Fitting an antibody to a mixed charged and aromatic surface

A surface that mixes acids, bases and aromatic rings poses a double problem: a binder must cover the nonpolar parts while giving each charge a partner or access to water. The target here, a bacterial DUF2960 domain-containing protein, presented such a surface to an antibody Fv. All structures and binding outcomes below were predicted by computation, and none came from an experiment.

Target sequence: MARQVTYTFKGETKTIAFSYAKHHDLYEAVAEAEGIDLTKFLAMEQQIAMTSRKGAKAEKDYRKVEFARFGFSNIHFVRDEEPEA

Starting antibody: VH: EVTLKESGPALVKPTQTLTLTCTFSGFSLSTKGEGVGWIRQPPGKALEWLANIRSDDLKYYNPSLKNRLTISKDTSKNQVVLTMTNMDPVDTATYYCARRQSSFYDVWGQGTMVTVSS VL: DIQMTQSPSSLSASVGDRVTITCLASEDIYEILAWYQQKPGKAPKLLIYAADRLQSGVPSRFSGSGSGTDYTLTISSLQPEDFATYYCQQGQGRPWTFGGGTKVEIK

The predicted pose of the binder on its target:
């Protein structure tokens, strides 16, 4: 079943459809929507995961910092109490 | 219909390398968004995530086992292969492969029991 | 690693009972949580994904809820085929981790 994702990109709040069959996660879905190439980001994220004993935390921190640098914030699934964009 | 089946040895000696093959049908790892993961379950214990491989060939491993695991795919054969080095009796478990949808596994293979003993 | 604490570890219930199982995550997992049912000798079966979404073919007596760190699986009226072990799983952070399981037994 499809779900909606809301995010802010460079100060503008947007909502997109998310497909569990087509998208690996929210971050990749919003990057695709904004036309951002994740090739270098994913390569670095994978390297961080492989070189850290606590890969989950290091990977999570890297992902949050880098997506903020791309211009994203507030990436989340739409909940019942949230308005549609 | 999506199906997956694990194959490999039932018995492995300590220090040996385990190679497991997941053969699947009903989807292709050439399709964007598809993935396959491996999960194991020691007898009577909880499930433990091992690895994922994506259609774009990105690979993710459990950090506690990353030096021992290698995951690969053969898209033309609809197969995913997991290799785990330096097996130990504590690695005795049922090993499952499963189709990954985003952050969860919607279809699982039946599992294969692997016993590690002298 | 994100630890998933599942409770209770086991429970006994009668057919027709309302059953509630909880999972507590050690940090926010943003509703990126799945529930699985596993019967003895069988593979896990997906019941709920994204915390509250029912997988196709799963009876409507199963429901999921929760947000942040606190998540719940509810079986509104337990049936004979529901006696199994239930696992939660977070997919927010690697390694993806499972709860310790809840065994639901006949009273």
């Amino acid at each position: 079943m499809a779900r909606q994702v809301t995010y802010t990109f460079k100060g503008e709040t947007k909502t997109i459809a998310f497909s569990y069959a087509k998208h690996h996660d929210l971050y990749e879905a919003v990057a695709e929507a904004e036309g951002i190439d994740l090739t270098k980001f994913l390569a670095m994220e994978q390297q961080i995961a492989m070189t850290s004993r606590k890969g989950a935390k290091a990977e999570k921190d890297y992902r949050k910092v880098e997506f903020a640098r791309f211009g994203f914030s507030n990436i989340h699934f739409v909940r019942d109490e949230e308005p549609e964009a | 219909e999506v199906t997956l089946k694990e194959s490999g040895p039932a018995l492995v000696k300590p220090t040996q390398t385990l190679t497991l093959t997941c053969t699947f049908s009903g989807f292709s790892l050439s399709t964007k968004g598809e993935g396959v993961g491996w999960i194991r379950q020691p007898p009577g214990k909880a499930l433990e995530w091992l690895a994922n491989i994506r259609s774009d060939d990105l690979k993710y491993y459990n950090p506690s086992l990353k030096n021992r695991l290698t995951i690969s795919k053969d898209t033309s054969k609809n197969q995913v292969v997991l290799t785990m080095t330096n097996m130990d009796p504590v690695d005795t478990a049922t090993y499952y492969c499963a189709r990954r949808q985003s952050s969860f596994y919607d279809v699982w293979g039946q599992g294969t029991m692997v016993t590690v003993s002298s | 690693d994100i630890q998933m604490t599942q409770s209770p570890s086991s429970l006994s219930a009668s057919v027709g009972d309302r059953v509630t199982i909880t999972c507590l995550a050690s940090e926010d997992i943003y509703e990126i949580l799945a529930w699985y049912q596993q019967k003895p000798g069988k593979a896990p079966k997906l019941l709920i994904y994204a915390a509250d979404r029912l997988q196709s073919g799963v009876p409507s007596r199963f429901s999921g809820s929760g947000s942040g760190t606190d998540y719940t699986l509810t079986i509104s009226s337990l049936q004979p085929e529901d006696f199994a072990t239930y696992y939660c799983q977070q997919g927010q952070g690697r390694p993806w981790t499972f709860g310790g399981g809840t065994k639901v037994e006949i009273k």

Numbering runs sequentially along each chain. Antibody residues are marked heavy or light, and all others belong to the target. Each round was compared with the baseline, the best design up to that point.

Round 1 made light A50W in CDR-L2, where the alanine rested against target Y20. The change was predicted to be tolerated, and the baseline stood. Tryptophan reached target R3, F18, Y20 and F77 and made a backbone hydrogen bond to R3, while light D52 gained a salt bridge to R3. These extra contacts brought no clear benefit, perhaps because accommodating the large ring had its own cost.

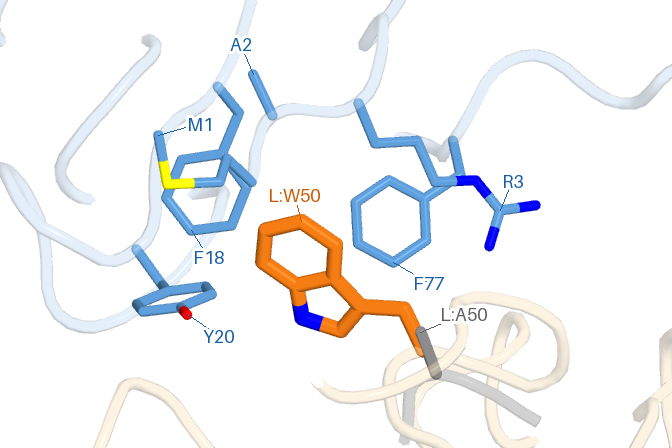
Light A50W is shown with the old side chain gray, the new one orange, and target residues including R3, F18, Y20 and F77 blue. Only one of the repeated predictions is pictured each time, with dashes for its possible hydrogen bonds; the text follows the consensus of the predictions, so the two can differ.

Round 2 tried heavy F104P, replacing a CDR-H3 ring that lay against target Y20. The variant was a poorer predicted binder and was dropped. It could not be placed reliably on the target. Proline restricts the backbone and offers less nonpolar surface, and either might have mattered.

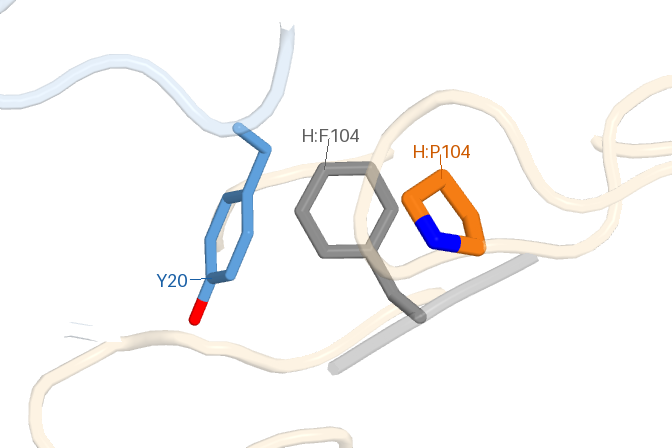
Heavy F104P is shown beside target Y20.

In round 3, heavy R54Y replaced a CDR-H2 arginine that lay against target H24, hydrogen-bonded to it and formed a salt bridge with E28. This was predicted to be severely damaging, and arginine stayed. No dependable binding mode emerged. Tyrosine can pack and donate a hydrogen bond, but probably lacked the charge and geometry to serve both target residues.

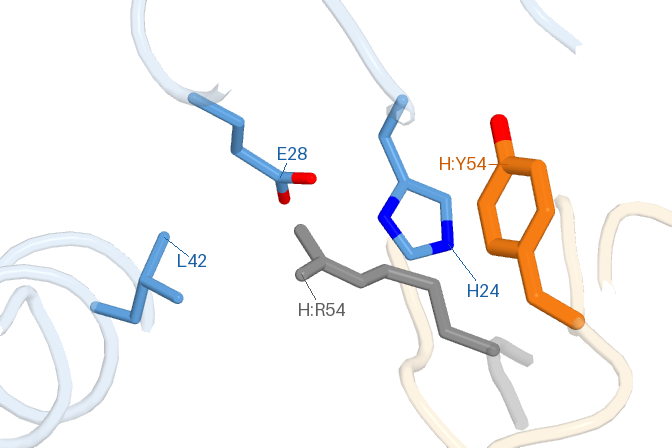
Heavy R54Y is shown near target H24, E28 and L42.

Round 4 combined heavy R54N + heavy Q101M, changing the partner of target H24 and E28 along with a glutamine that grazed Y20 and A21. The pair greatly underperformed in silico and was discarded, with no well-defined complex. Asparagine is short and neutral, so the missing arginine was the likely cause, although the methionine was not tested alone.

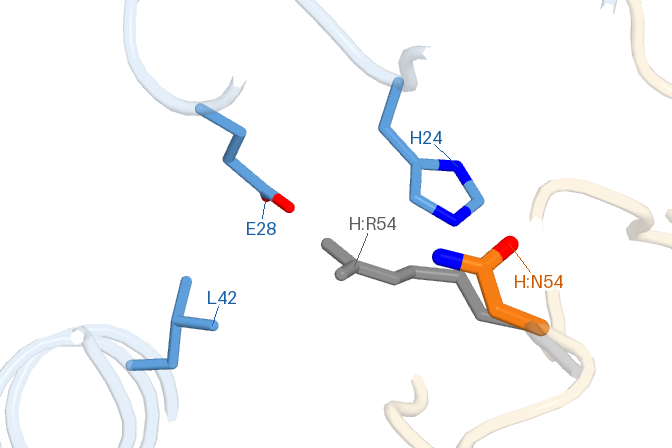
Heavy R54N is overlaid on the earlier design's pose, near target H24, E28 and L42.

Round 5 introduced heavy E34H + light E31W + light G93L + light P95S. Light E31 had formed a salt bridge with target R79, whereas heavy E34 only brushed H24 and the other two skirted A56. Predicted binding was about unchanged, and the set was not kept. Tryptophan lay against target R79, leucine met A56 and K60, histidine stayed marginal and serine had no lasting partner. The new packing, with a salt bridge from light D52 to target R3, may have offset the lost ion pair.

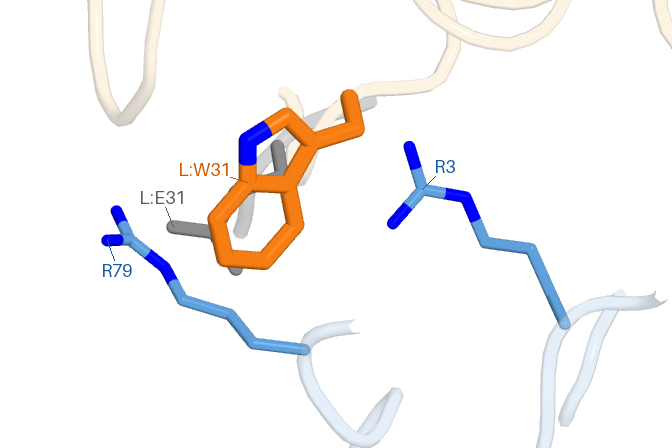
Light E31W is shown with target R3 and R79.

Round 6 paired heavy R54N + heavy S102F. The arginine had engaged target H24 and E28, while the serine touched Y20 and hydrogen-bonded to the H24 backbone. The combination was expected to hurt badly and was rejected. Its binding geometry was uncertain, and since losing the arginine could explain the result, little was learned about the phenylalanine.

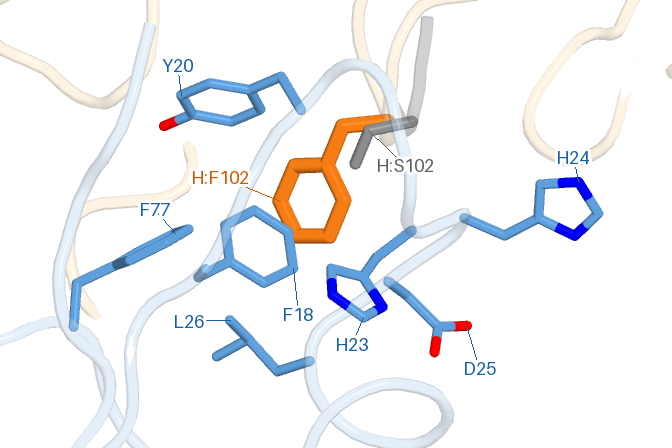
Heavy S102F is shown among target F18, Y20, H24 and F77.

Round 7 made heavy L58I, at a CDR-H2 position touching target L42. The swap was predicted to be tolerated, but did not displace the baseline. Isoleucine kept the contact, and heavy Y60 gained a hydrogen bond to target E45. This nonpolar patch on a helix seemed indifferent to where the side chain branched.

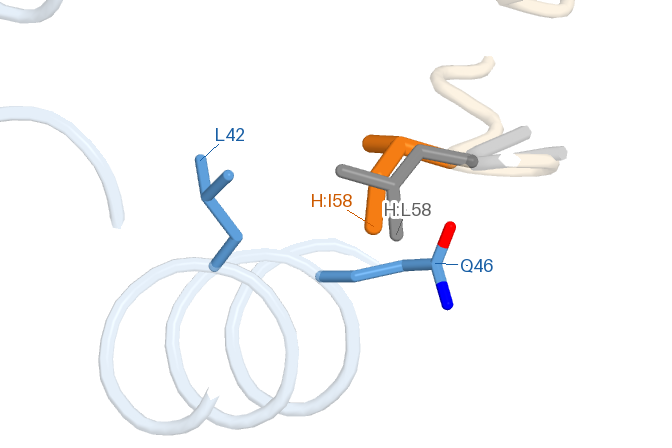
Heavy L58I is shown beside target L42 and Q46.

Round 8 brought heavy G33Y + heavy F104V + light Y30R + light R53E. The glycine had skimmed target A21, K22 and H24, the phenylalanine lay on Y20, the tyrosine grazed F77, and the arginine pressed against the similarly charged R3. Together the changes were predicted to destabilize the complex greatly, and none was kept. With no trustworthy model, the cause remained open. Crowding at the former glycine was one possibility, and reduced cover of target Y20 another.

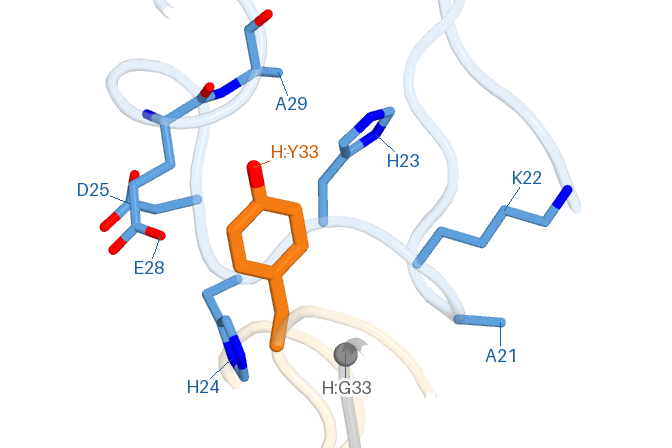
Heavy G33Y is overlaid on the earlier design's pose, near target A21, K22, H24 and E28.

Round 9 made light Y30D + light I32H + light R53K + light G93D. The tyrosine and isoleucine had scarcely reached target F77, the arginine sat against R3, and the glycine brushed A56. This variant was a better predicted binder and became the baseline. Light D30 touched target H76, hydrogen-bonded to the F77 backbone and formed a salt bridge with R79. Light H32 settled against target L26 and F77, light D93 paired with K60, and light K53 made no persistent contact. Placing acids beside target bases while easing a repulsion probably helped, though no single change could be credited.

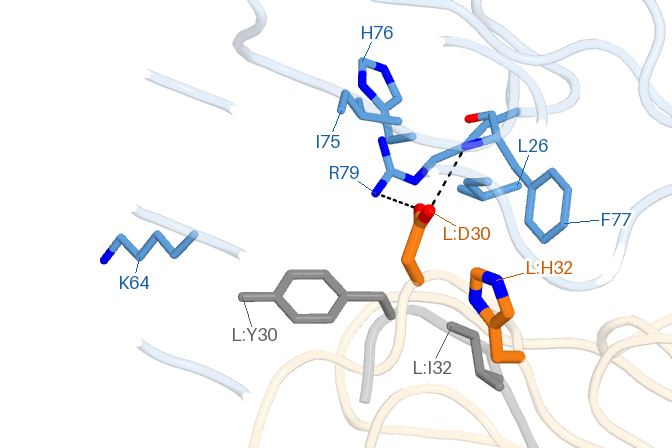
Light Y30D and light I32H are shown with target L26, H76, F77 and R79.

Round 10 tested heavy G33M + heavy L58Q + heavy F104L + light H32F. The glycine had bordered target A21, K22 and H24, the leucine met L42 and Q46, the phenylalanine covered M1 and Y20, and the histidine touched L26 and F77. The set was predicted to be highly damaging and was abandoned. No convincing complex was found. As in round 8, a bulky residue had replaced heavy G33, which suggested, without proving, that the position had little room.

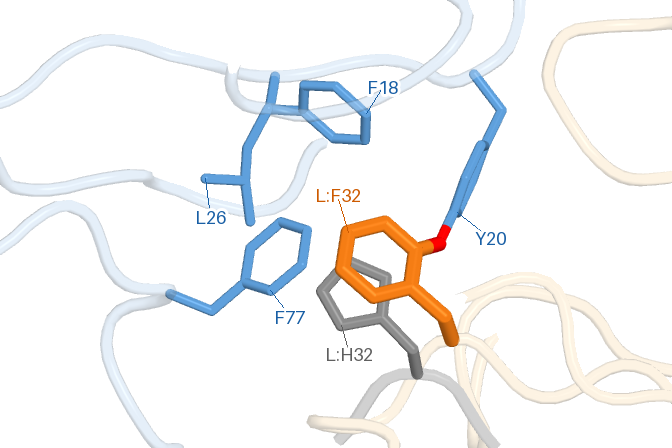
Light H32F is shown among target F18, Y20, L26 and F77.

Round 11 combined heavy Q101L + light D30N. The glutamine had lain at the edge of target Y20 and A21, while the aspartate engaged H76, F77 and R79. The variant performed about as well in silico, leaving the baseline in place. Leucine remained peripheral, asparagine merely grazed target F77, and contacts from heavy S102 to F18 and light E31 to R3 disappeared. The contacts did not explain why these losses cost so little.

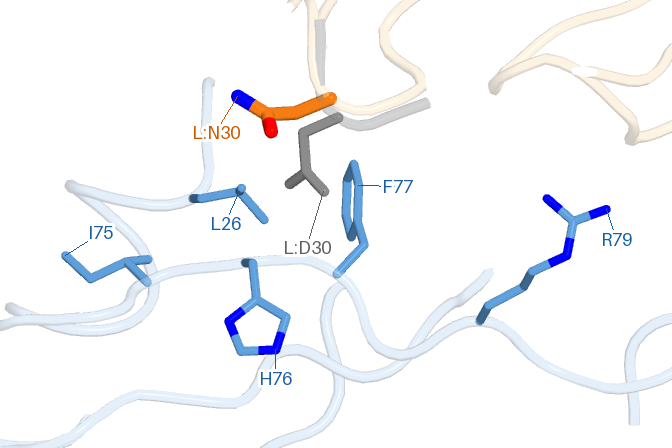
Light D30N is shown near target H76, F77 and R79.

In round 12, heavy S102H replaced the serine that touched target F18 and Y20 and hydrogen-bonded to the H24 backbone. The change was expected to hurt, so serine stayed. Histidine reached target F18, Y20, H24, D25 and F77 but lost the hydrogen bond. Heavy R100 now bonded to that backbone, and light E31 no longer packed against target R3. Enclosing a rigid polar ring without a hydrogen-bond partner may have cost more than the wider contact returned.

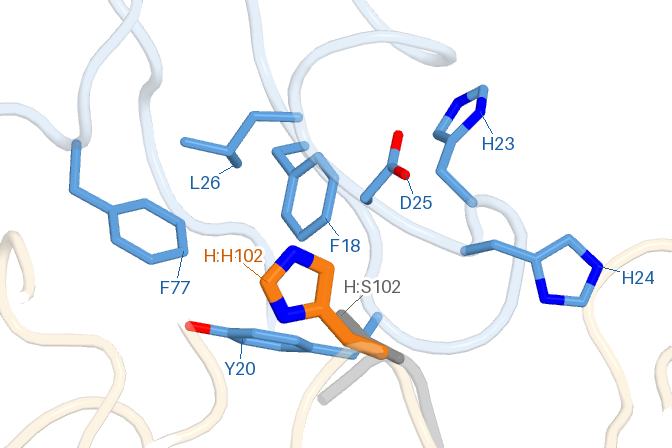
Heavy S102H is shown among target F18, Y20, H24, D25 and F77.

Round 13 exchanged basic residues through heavy K32R + heavy R100K. The lysine had formed a salt bridge with target E32, and the arginine had only slight contact with H24 in this baseline. The pair outperformed the baseline in silico, and both changes were carried forward. Heavy R32 kept the salt bridge, while heavy K100 had no steady partner. The contacts gave no clear reason for the gain, nor any way to divide it between the changes.

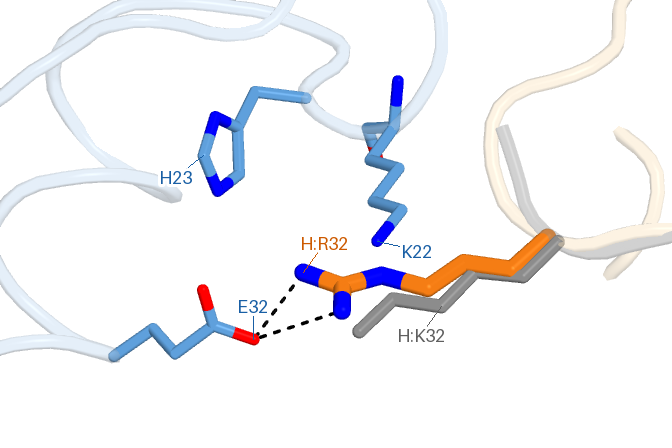
Heavy K32R is shown with target K22, H23 and E32.

Round 14 made heavy S102M + light D93Q. The serine had touched target F18 and Y20, and the aspartate now paired with K60 and R63. The changes were expected neither to help nor to hurt, and were not adopted. Methionine added contact with target F77, while glutamine stayed against K60 without the salt bridges. Links from heavy K66 to the target A49 backbone and light R94 to E45 were also lost. Flexible, nonpolar methionine may have suited the aromatic cluster well enough to compensate.

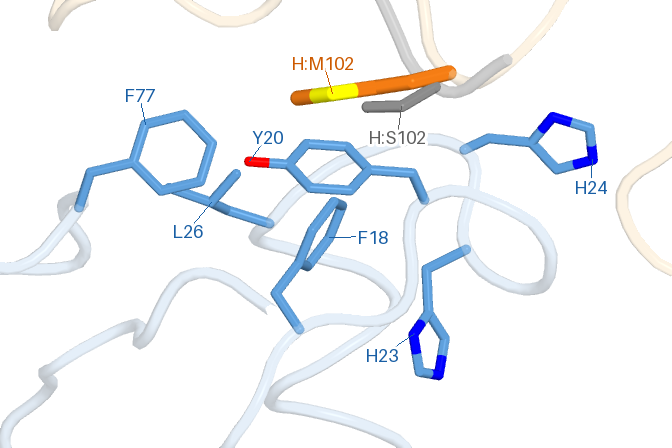
Heavy S102M is shown near target F18, Y20 and F77.

Round 15 introduced heavy S102G + light D30E + light D52K + light R94G. The serine had met target F18 and Y20, light D30 engaged H76 and F77, light D52 brushed R3, and the arginine formed salt bridges with E45 and E59. The result was a far poorer predicted binder and was set aside. Its position on the target was unresolved. Removing those salt bridges and putting lysine near target R3 were plausible causes, but neither was isolated.

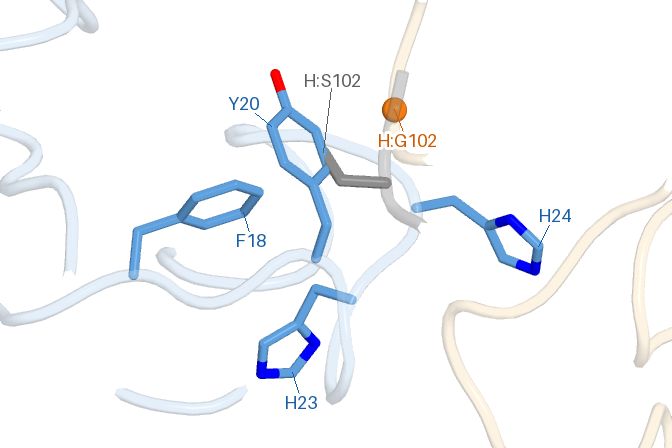
Heavy S102G is shown with target F18, Y20, H23 and H24.

Round 16 tried heavy R54K + light R94K. The heavy arginine had held target H24 and E28, and the light one E45 and E59. The pair was predicted to destabilize the complex severely, so both arginines remained. No reliable arrangement emerged even though charge was conserved. At least one site probably depended on arginine's longer reach or its flat guanidinium group, which can donate several hydrogen bonds in one plane.

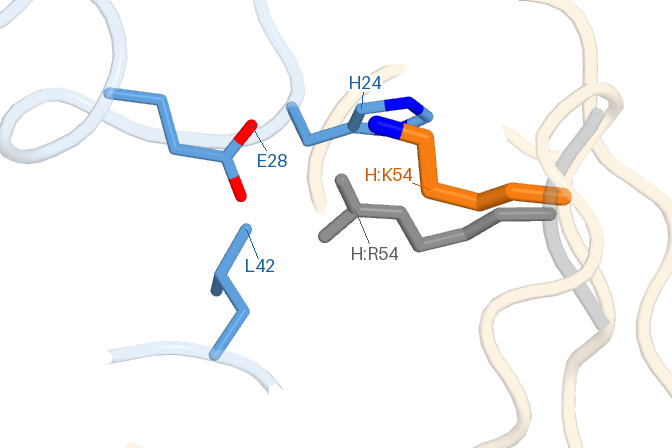
Heavy R54K is overlaid on the earlier design's pose, near target H24, E28 and L42.

In round 17, light E31D shortened a CDR-L1 acid that lay against target R3 and paired with both R3 and R79. It was predicted to be tolerated without benefit, and glutamate stayed. Aspartate preserved the same contacts, presumably because the flexible target arginines could adjust.

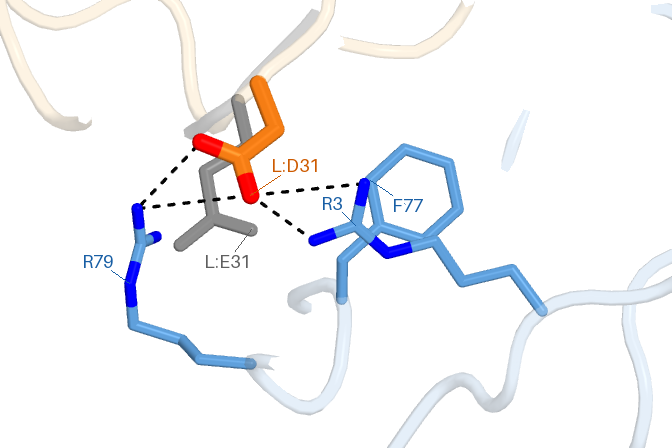
Light E31D is shown with target R3, F77 and R79.

Round 18 made heavy F104L alone, replacing the ring that rested on target Y20. The change was predicted to be advantageous and was kept. Leucine covered target M1 and Y20, heavy Q101 reached M1, and heavy K100 hydrogen-bonded to H24. The backbones of heavy S102 and target Y20 also formed a hydrogen bond. A smaller hydrophobic side chain apparently let CDR-H3 settle more closely. The loss in round 10 therefore probably came from the accompanying changes or from their combination.

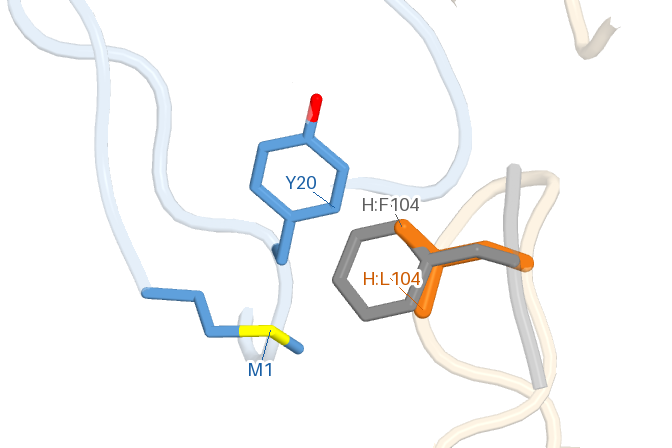
Heavy F104L is shown beside target M1 and Y20.

The best design overall came from round 18 and was a far better predicted binder than the start. It carried heavy K32R + heavy R100K + heavy F104L + light Y30D + light I32H + light R53K + light G93D.

Final antibody: VH: EVTLKESGPALVKPTQTLTLTCTFSGFSLSTRGEGVGWIRQPPGKALEWLANIRSDDLKYYNPSLKNRLTISKDTSKNQVVLTMTNMDPVDTATYYCARKQSSLYDVWGQGTMVTVSS VL: DIQMTQSPSSLSASVGDRVTITCLASEDIDEHLAWYQQKPGKAPKLLIYAADKLQSGVPSRFSGSGSGTDYTLTISSLQPEDFATYYCQQGQDRPWTFGGGTKVEIK

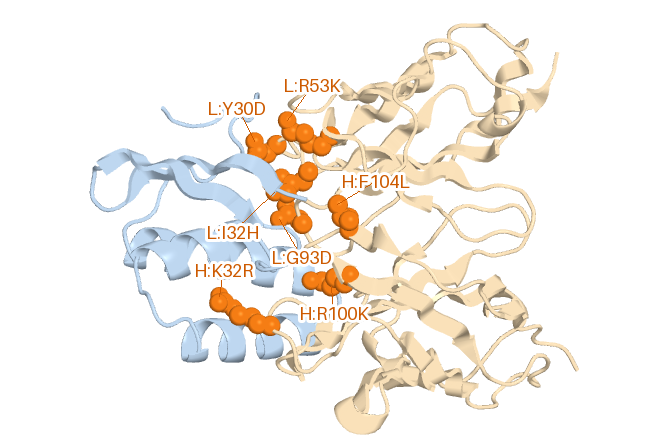
The whole final complex is shown with the target pale blue, the antibody pale orange, and side chains that differ from the start as orange spheres.

On the heavy chain, the predictions favored arginine at position 54, facing target H24 and E28, since every variant lacking it fared far worse. They also favored a base at heavy 32 for target E32, with arginine there and lysine at heavy 100 preferred as a pair. Leucine or isoleucine at heavy 58 suited target L42. Around target Y20, they favored leucine at heavy 104 and a small, hydrogen-bonding serine at heavy 102, although methionine passed there in one combination.

On the light chain, the favored design placed acids at 27 and 93 near target K60, acids at 30 and 31 near R3 and R79, histidine at 32 against L26 and F77, and arginine at 94 toward E45 and E59. It also relieved the close approach of light 53 to target R3. The acids at light 30, 31 and 93 could each be replaced within some combination, so none of the three appeared essential. The predictions argued against proline at heavy 104, histidine at heavy 102, treating lysine as equivalent to arginine and, less certainly, bulk at heavy 33. Fit and suitable polar partners counted for more than added contact alone.